Interviewer: The target is acylphosphatase from Seleniivibrio: MRLRARVSGRVQGVGYRASVHRRISRLNVVGYVRNMPDGSVELDVQGEKAEVEKALKEAWEGSPFSAVESVDTEELTEPSGYGSFVIER

The starting nanobody, numbered sequentially along its chain, is: EVQLVESGGGLVQPGGSLRLSCAASGFTLIFYELSWVRQAPGKGLEWIGRILLFDKLDYNPSLKSLVTISRDNSKNTLYLQMNSLRAEDTATYYCARSRGHRRPDLDAMDIWGQGTTVTVSS

A model of the two together, with the target as the first chain:
């Protein structure tokens, strides 16, 4: 399955992408994490449902200095073109 | 197609209990924020509570002692348990999906059910 998530709160400039990238890269998923111009962070995660659920848990946990306020999700049907889980931009 | 369908409404005596169901189709319930909302006759919408990711619950403080929200992931179904019902709890009860927000926001709800009517009368 493929899930796109938009993470809002204090999530830029606090080590968020590095922390979630490290933890999500241990899972059997592909996709990305990136900063968005509006101050949010976008994740795109593809894998088996249980692995995607674990990745979403990591997105909520964030980094020690982050403060996640909300996570907006959208299920996508088309496969992503990623072969691993990366930081974009 | 994405749908929400409420059921379980009906007539109940004051002091009684009722369990409402909201069946979701076309999407995986556990990845979305879902709310219960009610509208009493002649009144506006009143947010009851929501279930967030990983079963986190957020209730309207004035209703928290009267209601319990739960879900069954194997049936893709959300529930509202109501206890100690009073005449003022007479309303149409809706479930709704939102795109997620820091606070409940009725204008951010993108999918609504048709509603199920609860009447509390002796």
């Amino acid at each position: 399955m493929r899930l796109r998530a938009r993470v809002s709160g204090r999530v830029q400039g606090v080590g968020y992408r590095a922390s979630v990238h490290r933890r999500i890269s241990r899972l059997n998923v592909v996709g990305y994490v990136r900063n968005m111009p509006d101050g949010s962070v976008e994740l795109d995660v593809q894998g088996e449902k249980a692995e995607v659920e674990k990745a979403l848990k990591e997105a909520w946990e964030g980094s020690p200095f982050s403060a996640v306020e909300s996570v907006d999700t959208e299920e996508l049907t088309e496969p992503s073109g990623y072969g691993s889980f990366v930081i974009e931009r | 197609e994405v749908q929400l369908v409420e059921s379980g409404g009906g007539l109940v005596q004051p002091g009684g209990s009722l369990r409402l169901s909201c069946a979701a189709s076309g999407f995986t319930l556990i990845f979305y924020e879902l709310s219960w909302v009610r509208q009493a006759p002649g009144k506006g919408l009143e947010w009851i509570g929501r279930i967030l990711l990983f079963d986190k619950l957020d209730y309207n403080p004035s209703l928290k002692s009267l209601v319990t929200i739960s879900r069954d992931n194997s049936k893709n179904t959300l529930y509202l348990q109501m206890n100690s019902l009073r005449a003022e709890d007479t309303a149409t009860y809706y479930c709704a999906r939102s795109r997620g927000h820091r606070r409940p926001d009725l204008d951010a709800m993108d999918i609504w059910g048709q509603g199920t009517t609860v009447t509390v009368s002796s």

Designer: All the structures and binding outcomes here are predicted, not measured.

Interviewer: The first trial is G100L in CDR3, where the glycine has no contacts to describe because the starting design cannot be placed reliably. Is predicted binding better, or not?

Designer: Far better, and this becomes the template. L100 rests against target L56, W60 and V71, and forms a backbone-to-backbone hydrogen bond with V71. It probably anchors the loop by covering a hydrophobic patch between helix and strand.

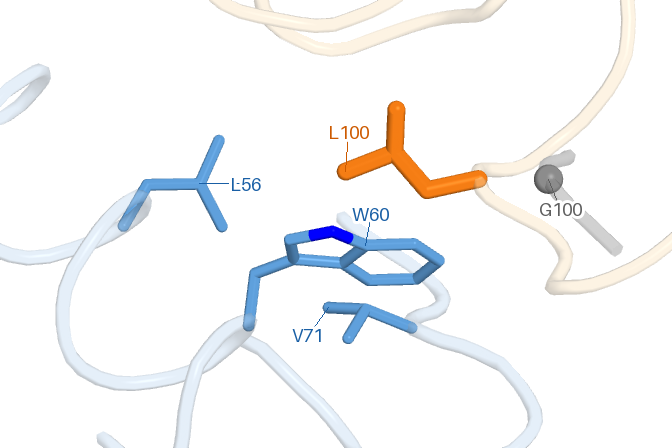
G100L, with the old binder laid onto the new pose, shows the old residue in gray, the new in orange and target L56, W60 and V71 in blue. Throughout, dashed lines are the polar contacts of just the one model drawn; the text follows the consensus of the predictions, so the two can differ.

Interviewer: In CDR1, Y32 only grazes target T73. Tighter or looser after Y32T?

Designer: Much looser, the prediction says, with no dependable binding position left. So faint a contact hardly explains that; the ring may support the loop's shape.

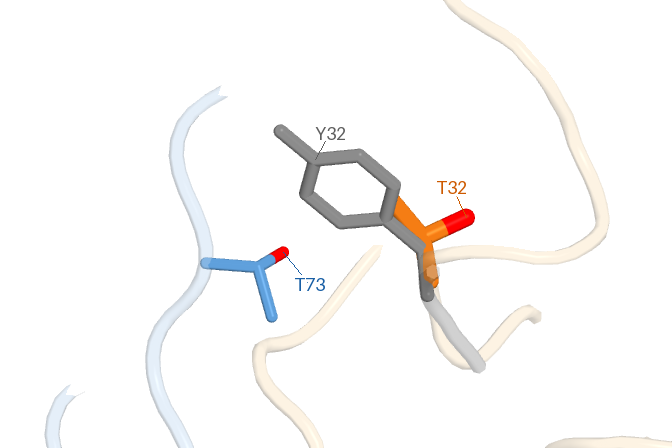
Y32T is shown beside target T73.

Interviewer: L53 in CDR2 leans on target L56 and W60. Would you class L53E as affinity-enhancing, affinity-reducing or neutral?

Designer: Affinity-reducing, as modelled. The glutamate touches and hydrogen-bonds to target W60, which binder R102 now also meets, but it loses target L56. A charge probably suits this hydrophobic stretch of helix poorly.

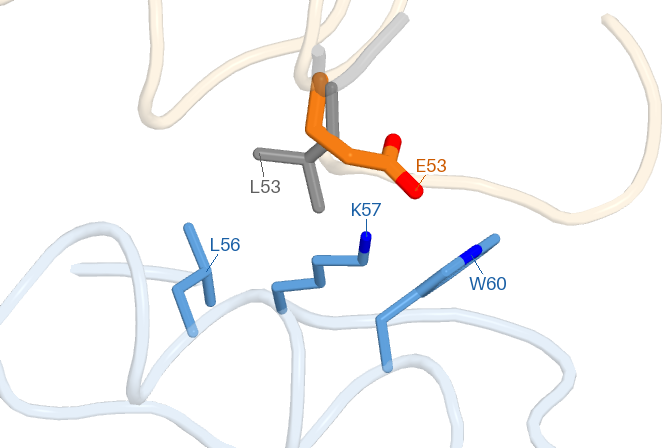
L53E is shown with target L56, K57 and W60.

Interviewer: L100 covers target L56, W60 and V71, while H101 lies against target E69 and S70. Your verdict on L100D with H101V: help, hindrance or neither?

Designer: A major predicted hindrance, leaving no convincing complex. Burying aspartate in that hydrophobic patch is a plausible cause, though the two mutations aren't separated.

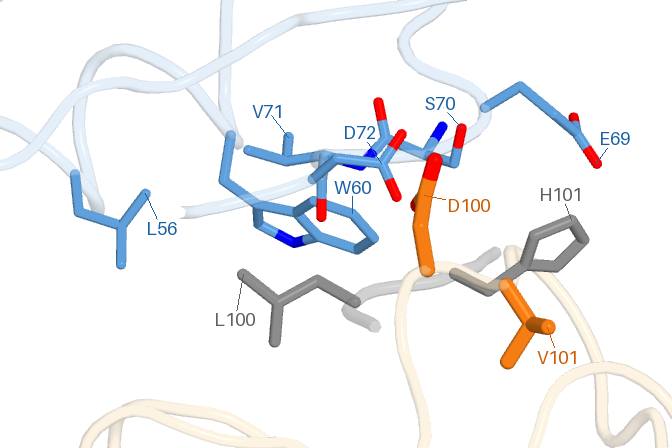
L100D and H101V, laid onto the earlier design's pose, appear with target L56, W60 and E69 through D72.

Interviewer: F31 in CDR1 nestles among target M1, L3, E53, L56, T73 and E75, its backbone hydrogen-bonded to T73. F54 in CDR2 meets target K57. Does F31H with F54Q improve binding?

Designer: No, it's predicted to be far worse, and the binder has no reliable placement. Making both phenylalanines more polar probably sacrifices hydrophobic burial, but I can't apportion the blame.

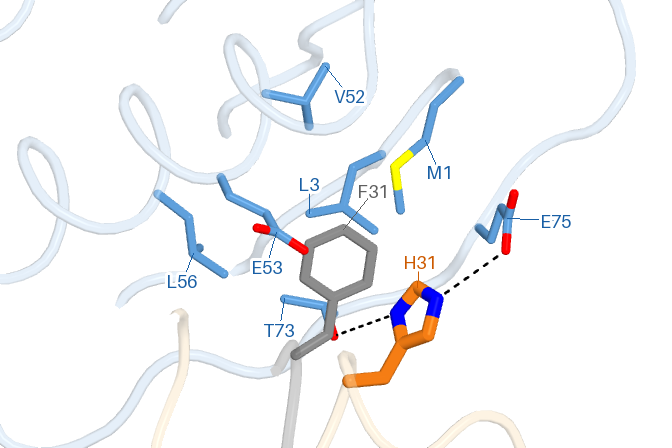
F31H is shown among target M1, L3, V52, E53, L56, T73 and E75.

Interviewer: T28 in CDR1 hydrogen-bonds to target E75. Is T28A tighter or looser?

Designer: Looser, by prediction. Alanine makes no lasting contact, while binder F31 loses its packing against target T73 and binder L53 loses target W60. The hydroxyl's bond may help seat the wider interface.

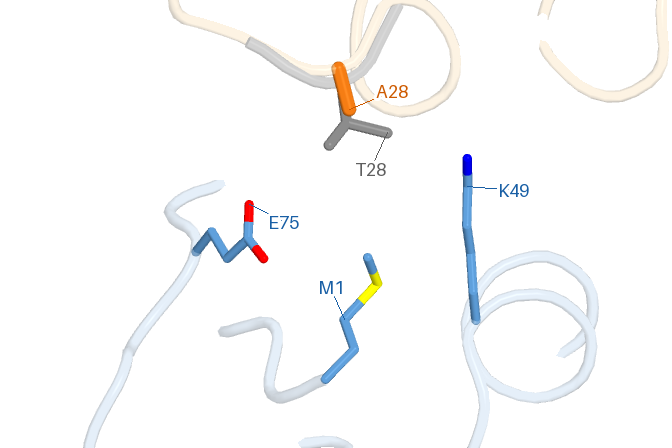
T28A is shown with target M1, K49 and E75.

Interviewer: Back to binder L53, against target L56 and W60. How do you classify L53K?

Designer: As strongly affinity-reducing in the model, with no trustworthy docking. Both charges fare worse than leucine, suggesting a need for nonpolar character. Lysine may also be repelled by target K57.

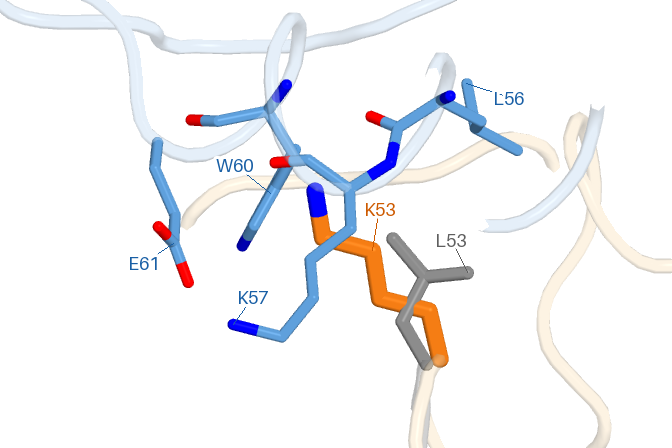
L53K, laid onto the earlier design's pose, appears with target L56, K57, W60 and E61.

Interviewer: H101 in CDR3 contacts target E69 and S70. Does H101L help, hinder or do neither?

Designer: It's a predicted help, and joins the template. L101 only brushes target W60, E69 and S70. Binder F31 gains target V52, while binder R99 loses target S70. The leucine's own contacts don't explain the gain; perhaps the binder settles differently.

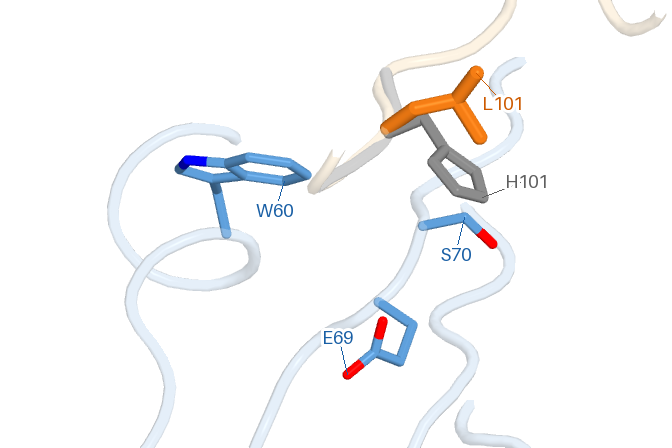
H101L is shown with target W60, E69 and S70.

Interviewer: Binder Y32 still just skims target T73. Is binding better after Y32S?

Designer: No, the computed result is far worse. Serine holds no persistent contact. Like threonine, it offers a hydroxyl without a ring, so tyrosine's bulk or shape seems to matter.

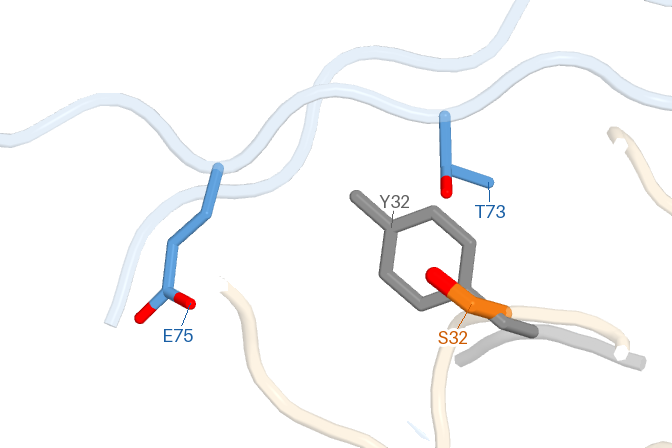
Y32S is shown with target T73 and E75.

Interviewer: Neither L29 in CDR1 nor K56 in CDR2 consistently touches the target. Tighter or looser with L29I and K56V together?

Designer: Tighter in the prediction, so both enter the template. Neither new residue makes steady contact, but binder R99 regains target S70, and binder R102 hydrogen-bonds to the backbone of target W60. The effect looks indirect, perhaps through loop shape, and could come from either mutation or both.

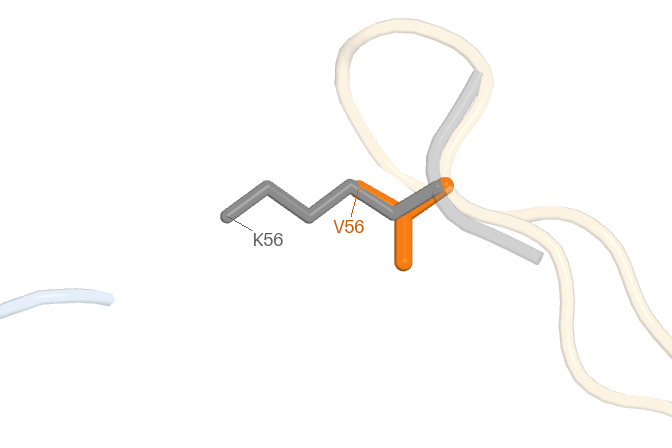
K56V is shown with no target residue close enough to draw.

Interviewer: F27 in CDR1 makes glancing contact with target E75. Is F27D enhancing, reducing or neutral?

Designer: It sharply reduces predicted affinity. D27 has no stable contact, binder T28 loses its hydrogen bonds to target E75, and binder I30 leaves target K49. A new salt bridge from binder R99 to target D72 doesn't compensate. Aspartate may repel E75, or the loop may need phenylalanine's support.

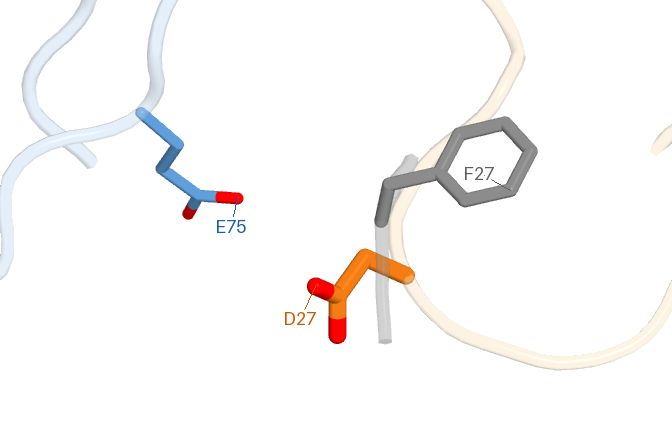
F27D is shown beside target E75.

Interviewer: In CDR3, R99 lies along target S70 and D72, and L101 lightly touches target W60, E69 and S70. What's the verdict on R99T with L101W?

Designer: A large hindrance, as computed. T99 keeps only D72, and W101 rests only on S70. Losing arginine's reach and charge near an acidic strand could hurt, as could tryptophan's bulk; this trial can't distinguish them.

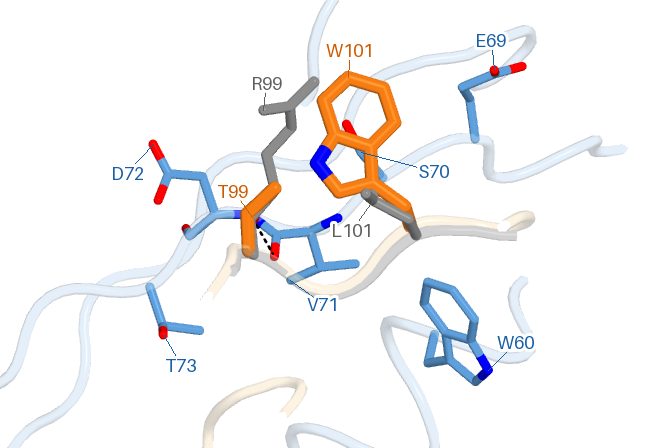
R99T and L101W are shown with target W60 and E69 through T73.

Interviewer: R102 in CDR3 hydrogen-bonds to the backbones of target W60 and V68, presses against W60 and E69, and pairs backbone to backbone with E69. Is R102G better, or not?

Designer: Not better; binding is expected to be much worse. Only the backbone bond to E69 survives. The arginine side chain probably ties helix and strand to the loop, and glycine may add unwanted flexibility.

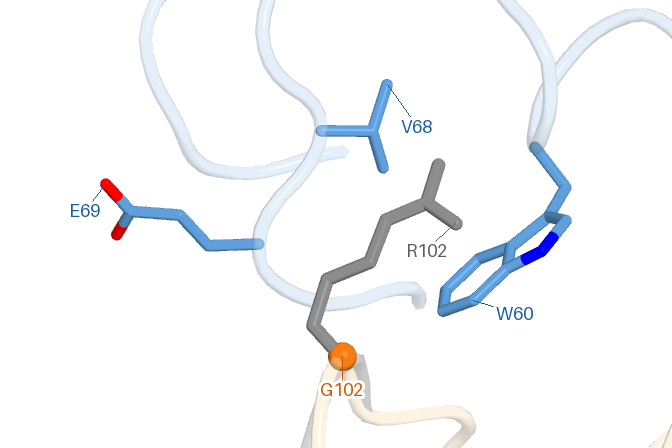
R102G is shown with target W60, V68 and E69.

Interviewer: Binder F31 now sits among target M1, L3, V52, E53, L56 and E75, with its backbone bonded to T73. Tighter or looser after F31L?

Designer: Looser, as modelled. Leucine retains only L3 and the T73 bond. Binder T28 loses its backbone bond to target E75, I30 its contact with target K49, and R102 its bond to target W60. That comes despite binder L52 reaching W60 and R99 forming a salt bridge with target D72. Leucine seems too small to fill the site.

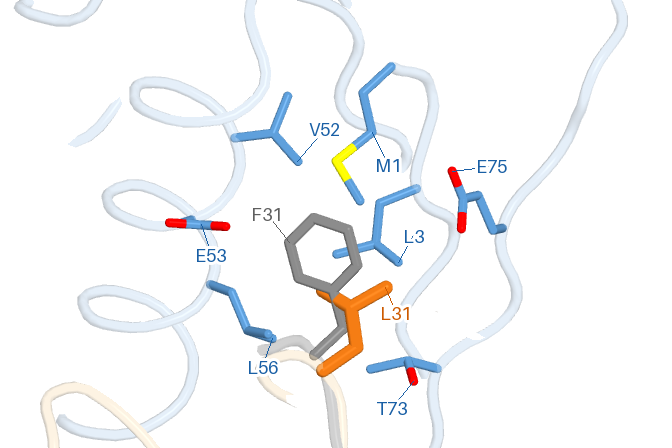
F31L is shown among target M1, L3, V52, E53, L56, T73 and E75.

Interviewer: Binder L100 engages target L56, W60 and V71, and binder R102 holds target W60, V68 and E69. Where would you class L100Y with R102K?

Designer: As affinity-reducing, by prediction. Y100 keeps W60 and the backbone bond to V71, but no longer fits against L56 or V71. K102 keeps its E69 contacts and adds a salt bridge there, yet loses W60 and V68. Either loss could be responsible.

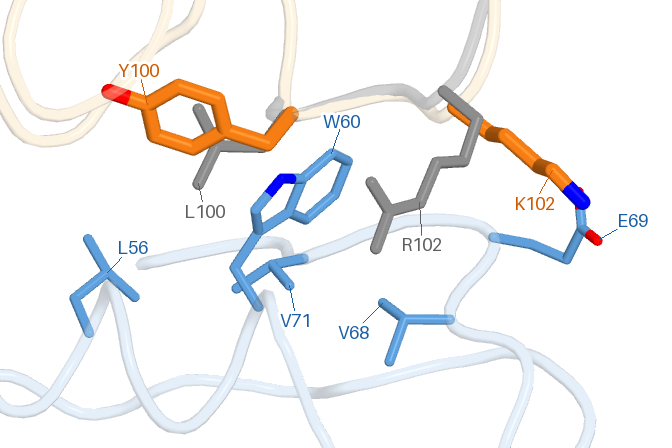
L100Y and R102K are shown with target L56, W60, V68, E69 and V71.

Interviewer: In CDR2, L53 now touches target L56, K57 and W60, and F54 touches target E53, K54 and K57. Is L53F with F54Q a help, a hindrance or neither?

Designer: A predicted hindrance. F53 keeps the same partners, but Q54 merely grazes target E53, and binder R102 loses its hold on target W60 and V68. Binder L52 gains W60, and binder D55 and R71 form salt bridges with target K57 and E53, respectively. Losing the ring at 54 may outweigh those gains, though neither mutation is isolated.

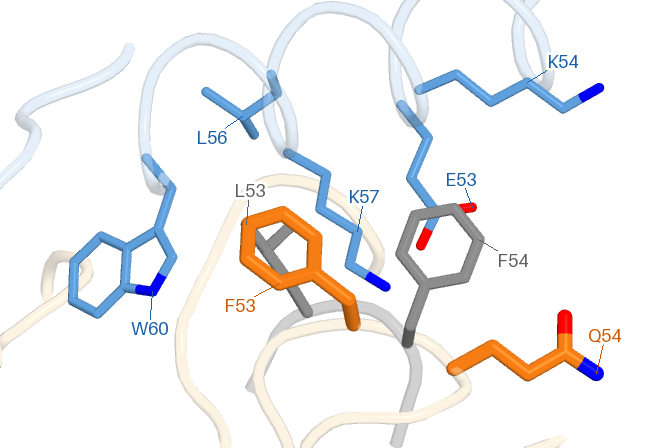
L53F and F54Q are shown with target E53, K54, L56, K57 and W60.

Interviewer: In this template, Y32 hydrogen-bonds to the backbone of target T73. Is binding better after Y32H?

Designer: Not better; it's predicted to be about the same, so tyrosine stays. Histidine only brushes T73. Given how poorly threonine and serine fare in earlier templates, a ring probably matters more than that hydrogen bond.

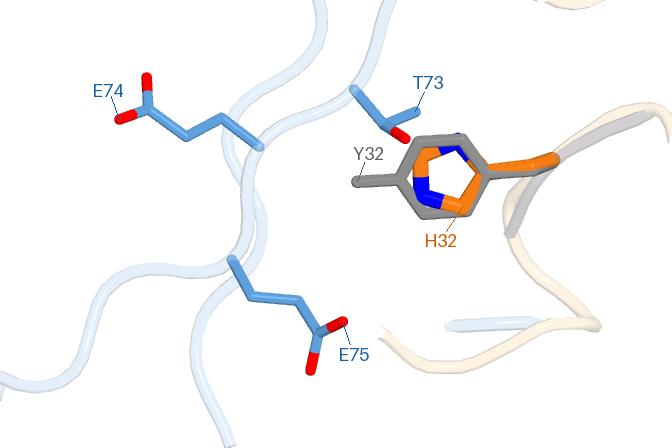
Y32H is shown with target T73, E74 and E75.

Interviewer: Which design comes out best overall?

Designer: The one carrying L29I, K56V, G100L and H101L, predicted to bind far better than the start, with a confidently modelled interface: EVQLVESGGGLVQPGGSLRLSCAASGFTIIFYELSWVRQAPGKGLEWIGRILLFDVLDYNPSLKSLVTISRDNSKNTLYLQMNSLRAEDTATYYCARSRLLRRPDLDAMDIWGQGTTVTVSS

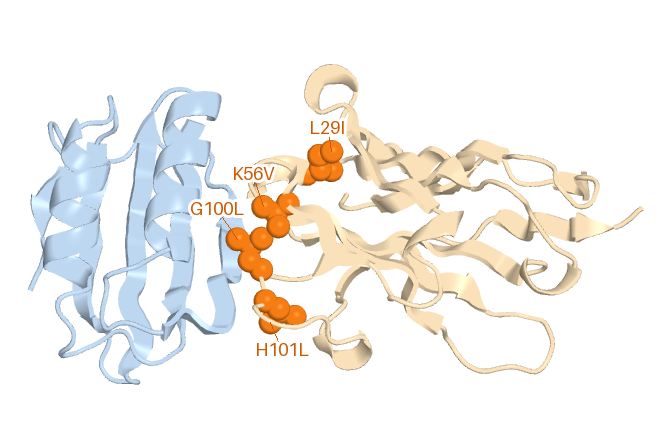
The whole final complex shows the target in pale blue, the binder in pale orange and side chains that differ from the start as orange spheres.

Interviewer: So what does this target want from a binder?

Designer: The predictions favor hydrophobic cover where its helix meets its strands. That means leucine at binder position 100 against target L56, W60 and V71, and phenylalanine at 31 in the site around target L3, V52 and L56. Binder L53 and F54 extend that cover along the helix, though the evidence for F54 comes only from paired mutations.

They also favor hydrogen bonds along the target's strand: binder T28 to E75, the backbones of binder 31, 100 and 102 to T73, V71 and E69, and arginine at 102 reaching the backbones of target W60 and V68. Binder I30 against target K49 and R99 along target S70 and D72 round out the interface. Residues with little contact count too, with a ring preferred at 32, phenylalanine over aspartate at 27, leucine over histidine at 101, and I29 with V56 as a pair.

The predictions argue against putting charge on the hydrophobic patch, shrinking binder F31, placing small polar residues at 32, or stripping the hydrogen-bonding side chains at 28 and 102. In these models, a new salt bridge never makes up for the packing and hydrogen bonds lost alongside it.